The target is a calcium-binding protein from Hyphomicrobiales.

Target sequence: MLDKDNDATVDIAEAKQAGAAVFDRLDLDKDGTLDIDELSGRLTKEELEAGNPGHKETLTKDQYLAIVDLRFKGVDSSHDQKLDIQELSSPSGESLVKLIVYRILI

Starting nanobody, numbered sequentially along the chain: QVQLQESGGGLVQAGGSLRLSCAASGRTDLIETVGWFRQAPGKEREFVATIVIPLGMTYYTDSVKGRFTISRDNAKNTVYLQMNSLKPDDTAVYYCAAGLVNFRLLPREEGYDYWGQGTQVTVSS

The predicted pose of the binder on its target:
């Protein structure tokens, strides 16, 4: 049973810190950008292009973290800048988790 | 692919403390969460605590909150369970378990792919 009174939460700073670590781990050639192949399905091509106003098929770290920020805010239904386990397990929460928890290929 | 080894179990008087260790080796890149479960004689194995490593998030079953603390030592690929204020009801075999994170399954055995062999904790009155 989940204990909602004492459930662990993730704030935006923690989410962005985790997302930065994922970005760095995916950036194998250390050129400061990720392309669609390096993203490994974490974003669709359409989402990558929407997150990059220059219409390049790559993202900088700042652009990646801006997507993390937007997704976090979209999941935060309580608007307290913290996500609990229930929010993280929702469909929109799972989209955020793809960006902040490293998982290469199953 | 992942091997987990528990240690630190033993016999302790009620009110005492123990620290369990779970050392991981092998494909540690397959580990996003490490949890502790326990099984008392004649009972089903039950969730105790878990840590979601990339996020630093910890979660505990109600009966151990305030008494048990789960933590991680990154340098040693080791997760600890500090157990304070132990009670006879805490007597069980304690298992560490690891896997990829699934927030729906954190307190469930199905959320963990790799398991240790267990360490006995006995709390006498």
């Amino acid at each position: 049973m989940l204990d909602k009174d004492n459930d662990a939460t993730v704030d935006i700073a923690e989410a962005k810190q985790a997302g930065a670590a994922v970005f760095d781990r995916l950036d194998l050639d250390k050129d400061g950008t990720l392309d669609i192949d390096e993203l490994s399905g974490r974003l669709t091509k359409e989402e990558l292009e929407a997150g990059n106003p220059g219409h390049k098929e790559t993202l900088t770290k700042d652009q990646y973290l801006a997507i993390v920020d937007l997704r976090f805010k979209g999941v935060d239904s309580s608007h307290d800048q913290k996500l609990d386990i229930q929010e993280l397990s929702s469909p929109s929460g799972e989209s955020l988790v793809k960006l902040i928890v490293y998982r290469i290929l199953i | 692919q992942v091997q987990l080894q528990e240690s630190g179990g033993g016999l302790v008087q009620a009110g005492g403390s123990l620290r369990l260790s779970c050392a991981a080796s092998g494909r540690t890149d397959l580990i996003e969460t490490v949890g502790w479960f326990r099984q008392a004689p004649g009972k089903e194995r039950e969730f105790v605590a878990t840590i979601v490593i990339p996020l630093g998030m910890t979660y505990y079953t109600d009966s151990v909150k305030g008494r048990f603390t789960i933590s991680r030592d990154n340098a040693k690929n080791t997760v600890y369970l500090q157990m304070n204020s132990l009670k006879p009801d805490d007597t069980a075999v304690y298992y560490c378990a690891a896997g990829l994170v699934n927030f729906r399954l954190l307190p469930r055995e199905e959320g963990y792919d790799y398991w240790g062999q267990g360490t006995q904790v006995t709390v006498s009155s």

The structures and binding effects described here may be plausible, but they are computed, not measured.

## Mutant 1: P107D

Is predicted binding increased, decreased or unchanged by P107D?

Result: Increased. Neither proline nor aspartate at this CDR3 position makes steady contact with the target, so the contacts do not explain the gain. The mutant becomes the parent, the best design so far and the basis for further mutations.

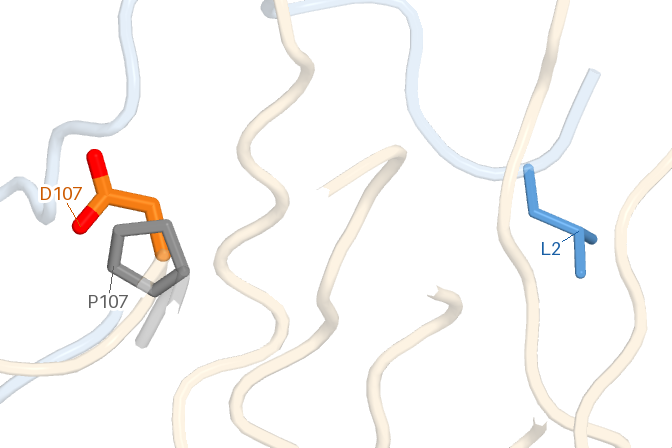
P107D near target Leu2, with the old side chain gray, the new one orange and target residues blue. Only one of the repeated predictions is pictured each time, with dashes for its possible hydrogen bonds; the discussion ignores those that don't recur across predictions.

## Mutant 2: G56E/V101P

What does G56E/V101P do to predicted affinity?

Result: It lowers it, and the mutant cannot be placed reliably. In the parent, Gly56 in CDR2 has no steady contact, while Val101 in CDR3 makes a backbone hydrogen bond to target Arg103. Proline lacks an amide hydrogen and replacing glycine restricts a loop, so either mutation could be responsible. Neither is kept.

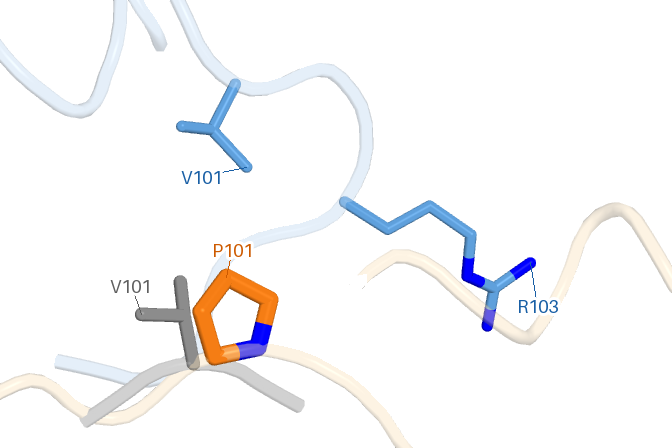
V101P beside target Val101 and Arg103.

## Mutant 3: D29E/L106F

Is D29E/L106F expected to make a weaker binder?

Result: Yes, a weaker one, and the parent stays. Position 29 in CDR1 has no steady contact before or after. In CDR3, Phe106 touches target Ile85 as leucine did, but the binder shifts. Its Lys65 gains a salt bridge to target Asp7, while Met57 leaves target Ala8 and Leu100 leaves target Arg103. The larger ring may force this movement, though it is not tested alone.

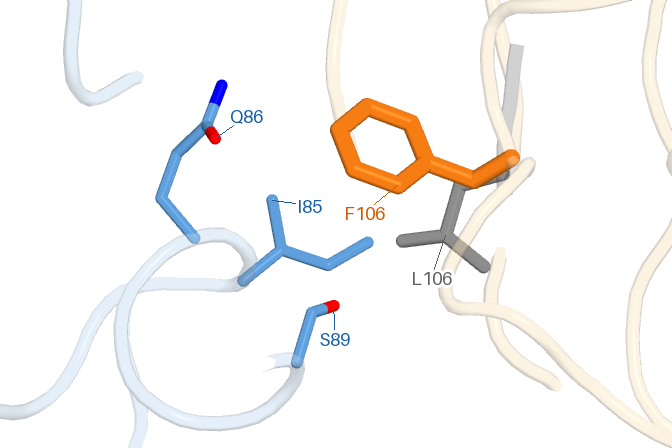
L106F with target Ile85, Gln86 and Ser89.

## Mutant 4: E32M

Is E32M predicted to bind worse?

Result: Yes, far worse, with no dependable binding arrangement. The parent's Glu32, in CDR1, rests against target Val101 and forms a salt bridge with target Arg103. Methionine offers similar length without the charge, which suggests that the carboxylate matters. Glu32 stays.

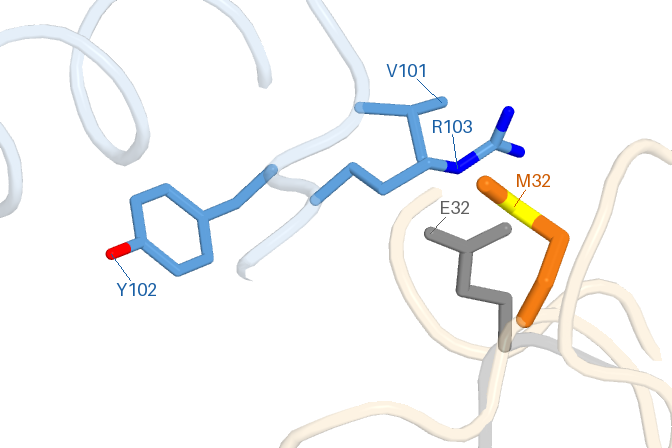
E32M laid onto the parent's pose, with target Val101, Tyr102 and Arg103.

## Mutant 5: L100R/D107E

Can L100R/D107E be made without a predicted loss of binding?

Result: Yes, binding is expected to hold about steady. Leu100 in CDR3 lies against target Arg103. Arginine keeps that contact and reaches target Leu105, but brings like charges together. Binder Glu32 trades its salt bridge with target Arg103 for one with target Arg25, and position 107 still has no steady partner. Gains and losses may cancel, and the parent is retained.

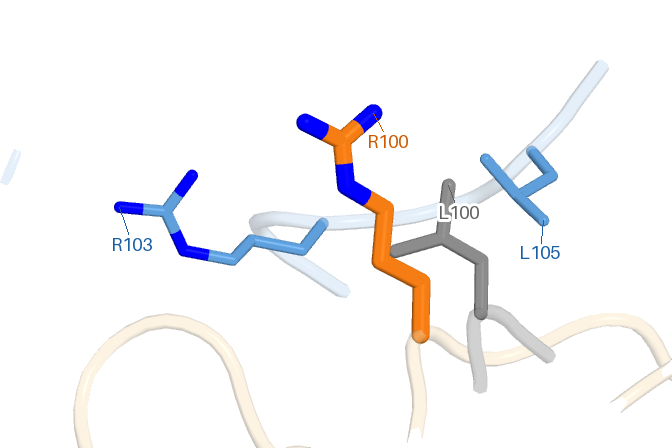
L100R beside target Arg103 and Leu105.

## Mutant 6: L30W/R104K

What is the predicted binding outcome of L30W/R104K?

Result: An improvement. Leu30 in CDR1 had no steady contact, whereas tryptophan lies against target Arg103, and aromatic rings suit arginine's flat, charged end. Binder Asp29 takes over the salt bridge to that arginine from Glu32, which now hydrogen-bonds to its backbone.

In CDR3, Lys104 still touches target Ser89, giving up arginine's hydrogen bond to its backbone but pairing with target Glu94. Either mutation may contribute, and both enter the parent.

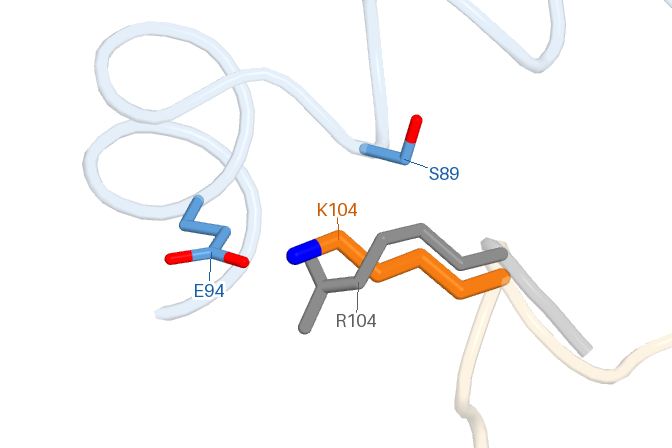
R104K with target Ser89 and Glu94.

## Mutant 7: N102D

Does N102D leave predicted binding increased, decreased or unchanged?

Result: Essentially unchanged. Neither side chain at this CDR3 position engages the target steadily, so the added charge probably has little to act on. The parent keeps Asn102.

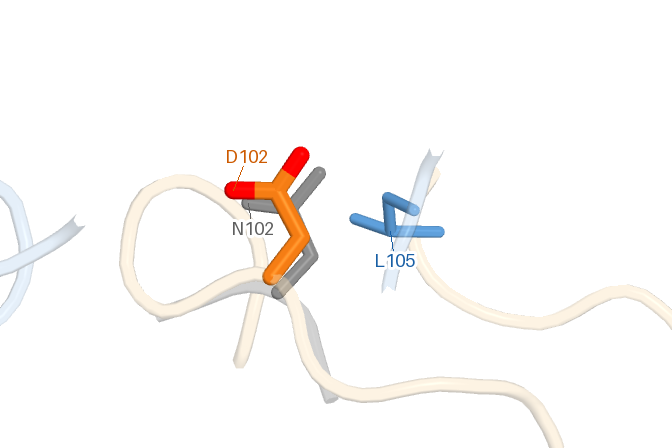
N102D near target Leu105.

## Mutant 8: E32D/T58S

What does E32D/T58S do to computed affinity?

Result: It lowers it. Glu32 touches target Arg103 and hydrogen-bonds to its backbone, but the shorter aspartate only grazes target Val101 and Arg103. Position 58 in CDR2 just brushes target Ala8 with either side chain. Lost reach at position 32 is the likelier cause, though T58S cannot be excluded. Both are dropped.

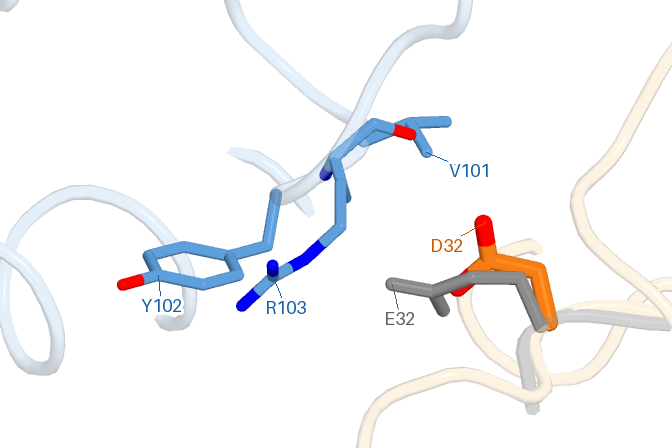
E32D with target Val101, Tyr102 and Arg103.

## Mutant 9: F103E/L106T

Would F103E/L106T weaken binding in the prediction?

Result: Yes, greatly, and no convincing complex emerges. In the parent's CDR3, Phe103 nestles against target Leu88, Ser89 and Val97, and Leu106 covers target Ile85. A charge and a small polar side chain probably suit this largely hydrophobic, helical surface poorly, though their effects cannot be separated. The parent stands.

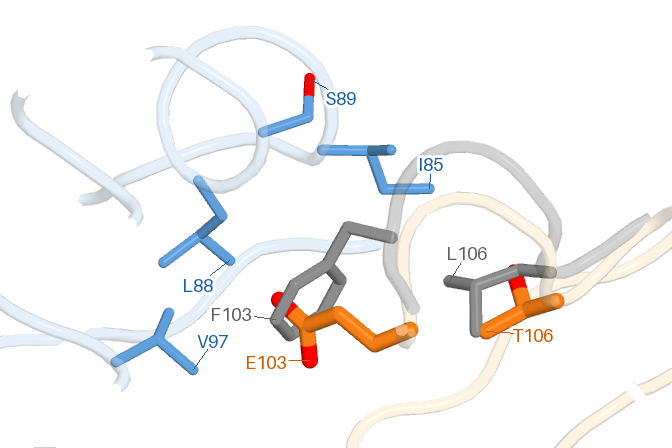
F103E/L106T laid onto the parent's pose, with target Ile85, Leu88, Ser89 and Val97.

## Mutant 10: L100F

Is L100F expected to bind worse?

Result: Yes, worse. Leucine touches both Arg103 and Leu105 of the target, while phenylalanine keeps only Arg103. The rigid ring seems to fit this spot less well, so Leu100 stays.

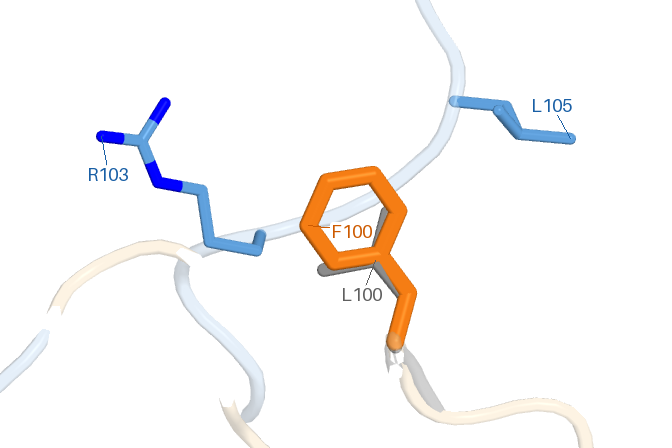
L100F beside target Arg103 and Leu105.

## Mutant 11: L100R/K104R

Can L100R/K104R be introduced without costing predicted binding?

Result: No, binding is expected to drop. Arg104 keeps the salt bridge to target Glu94 and regains the hydrogen bond to the backbone of target Ser89. Arg100 bonds to the backbone of target Ile104, but leaves target Leu105 and puts positive charge beside target Arg103. Binder Asp29 and Trp30 lose their hold on that arginine, although Glu32 pairs with it again.

L100R was tolerated alongside D107E before Trp30 arrived, so it may interfere with the newer CDR1 arrangement. K104R could also contribute, and neither is kept.

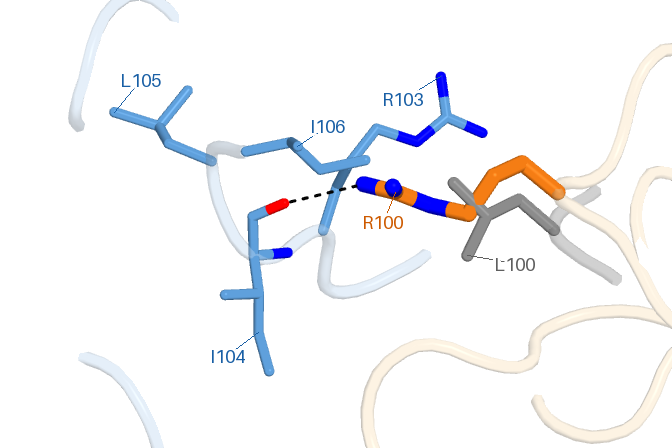
L100R with target Arg103, Ile104, Leu105 and Ile106.

## Mutant 12: Y59P/N102D

What outcome is predicted for Y59P/N102D?

Result: An improvement. In CDR2, Pro59 keeps tyrosine's contacts with target Ala8 and Ile85 and adds target Leu2, which the framework's Phe47 now meets too. Asp102 touches target Leu105, where asparagine had no steady contact.

N102D alone made little difference to the same parent, so Y59P probably drives the gain, perhaps because its compact ring lets the hydrophobic surfaces settle together. Both are carried forward.

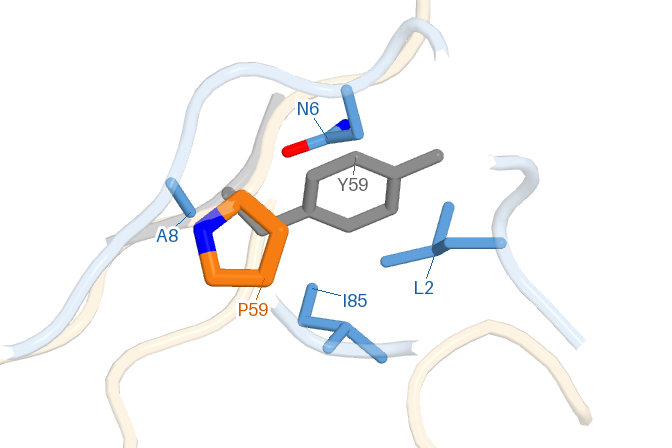
Y59P with target Leu2, Asn6, Ala8 and Ile85.

## Mutant 13: W30Y/L106Y

Is modelled binding increased, decreased or unchanged by W30Y/L106Y?

Result: Greatly decreased. Tyr30 hardly reaches target Arg103, which tryptophan lay against. Tyr106 still touches target Ile85, but the binder moves, pulling Phe47 off target Leu2 and Pro54 off target Val101. The shift echoes the mutant containing L106F, hinting that a ring crowds position 106, though the smaller ring at position 30 may also hurt. The parent is unchanged.

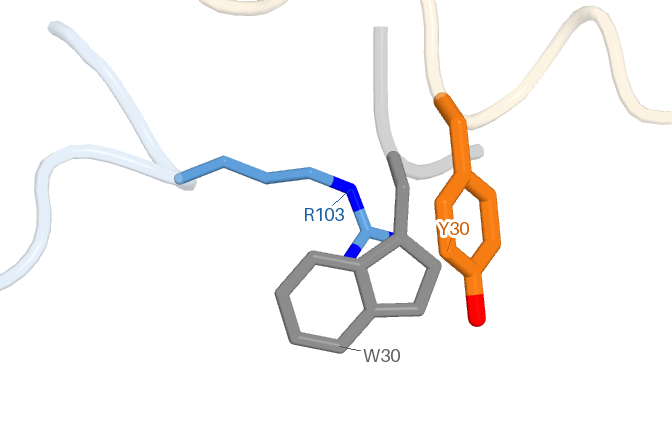
W30Y beside target Arg103.

## Mutant 14: D29N/L106K

What does D29N/L106K do to expected affinity?

Result: It lowers it sharply, leaving the binder's placement uncertain. The parent's Asp29 forms a salt bridge and a backbone hydrogen bond with target Arg103, and neutral asparagine cannot supply the charge pairing. Lys106 would bring a charge to the hydrophobic contact between Leu106 and target Ile85. Either could explain the loss, and both are discarded.

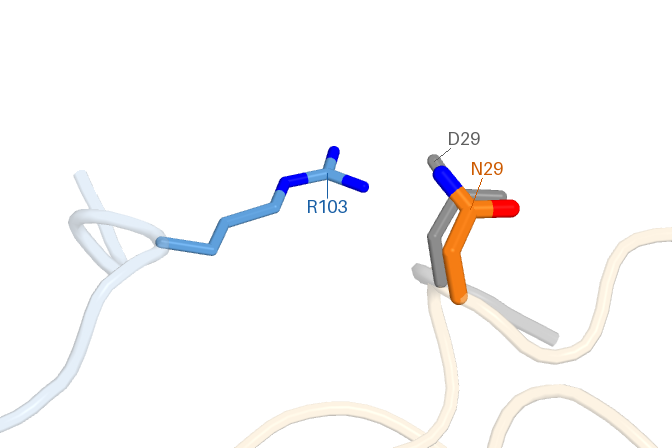
D29N beside target Arg103.

## Mutant 15: L55T/L106V

Is L55T/L106V predicted to give a weaker binder?

Result: Yes, a far weaker one. Leu55 in CDR2 spans target Val10 and Ile100, whereas threonine reaches only Val10. Val106 retains leucine's contact with target Ile85. Both replacements are shorter and branch near the backbone, so they may fill the interface less completely. The parent keeps both leucines.

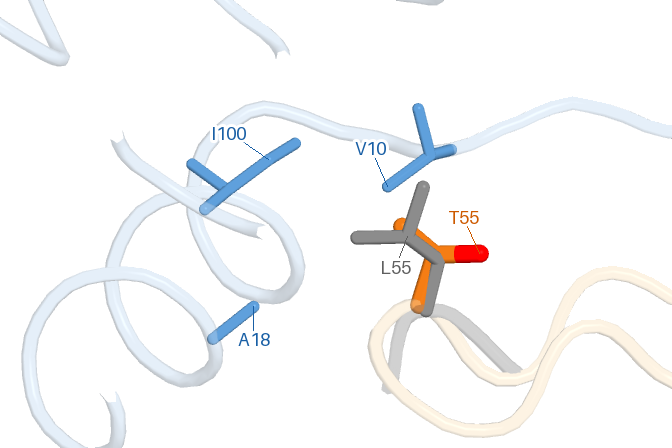
L55T with target Val10, Ala18 and Ile100.

## Mutant 16: W30Q

Does the prediction have W30Q binding worse?

Result: Yes, far worse. Glutamine loses tryptophan's contact with target Arg103, and binder Asp29 loses its salt bridge and backbone hydrogen bond to that residue. This single mutation suggests that the broad ring helps hold the surrounding CDR1 contacts in place. Trp30 stays.

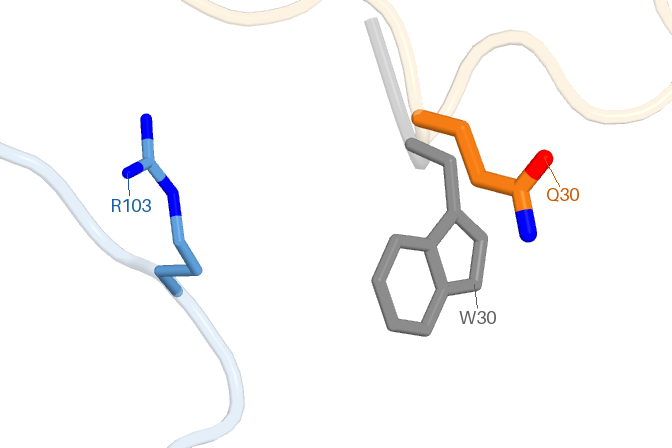
W30Q beside target Arg103.

## What the predictions favor

The best design is mutant 12, carrying L30W/Y59P/N102D/R104K/P107D. It is predicted to bind far better than the starting nanobody, with moderate confidence in the modelled interface.

Final sequence: QVQLQESGGGLVQAGGSLRLSCAASGRTDWIETVGWFRQAPGKEREFVATIVIPLGMTPYTDSVKGRFTISRDNAKNTVYLQMNSLKPDDTAVYYCAAGLVDFKLLDREEGYDYWGQGTQVTVSS

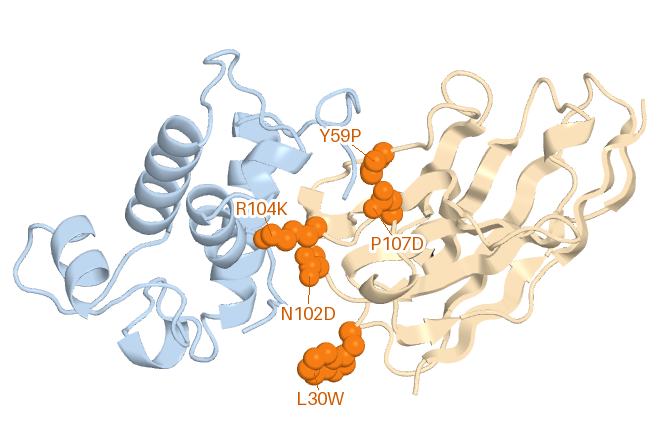
The final complex, with the target pale blue, the binder pale orange and side chains that differ from the start as orange spheres.

Around target Arg103, the predictions favor tryptophan at binder position 30, aspartate at 29 for the salt bridge, and glutamate at 32 for its reach to the backbone. Leucine at 100 suits the neighbouring target Leu105.

The hydrophobic surfaces appear to want well-fitted nonpolar partners: binder Phe103 against target Ile85, Leu88 and Val97, Leu106 against Ile85, Leu55 against Val10 and Ile100, and Pro59 against Leu2, Ala8 and Ile85. Met57, never varied, also covers target Ala8 to Val10. Among the polar contacts, binder Lys104 pairs with target Glu94, and Asp107 reaches the backbone of target Met1 in the final model.

The clearest things to avoid are methionine at binder position 32, glutamine at 30 and phenylalanine at 100, each predicted to weaken binding on its own. Paired mutations also argue, less directly, against arginine at 100 once Trp30 is present, proline at 101, a charge at 103, a shorter side chain at 55, and replacing Leu106 with anything aromatic, smaller or charged.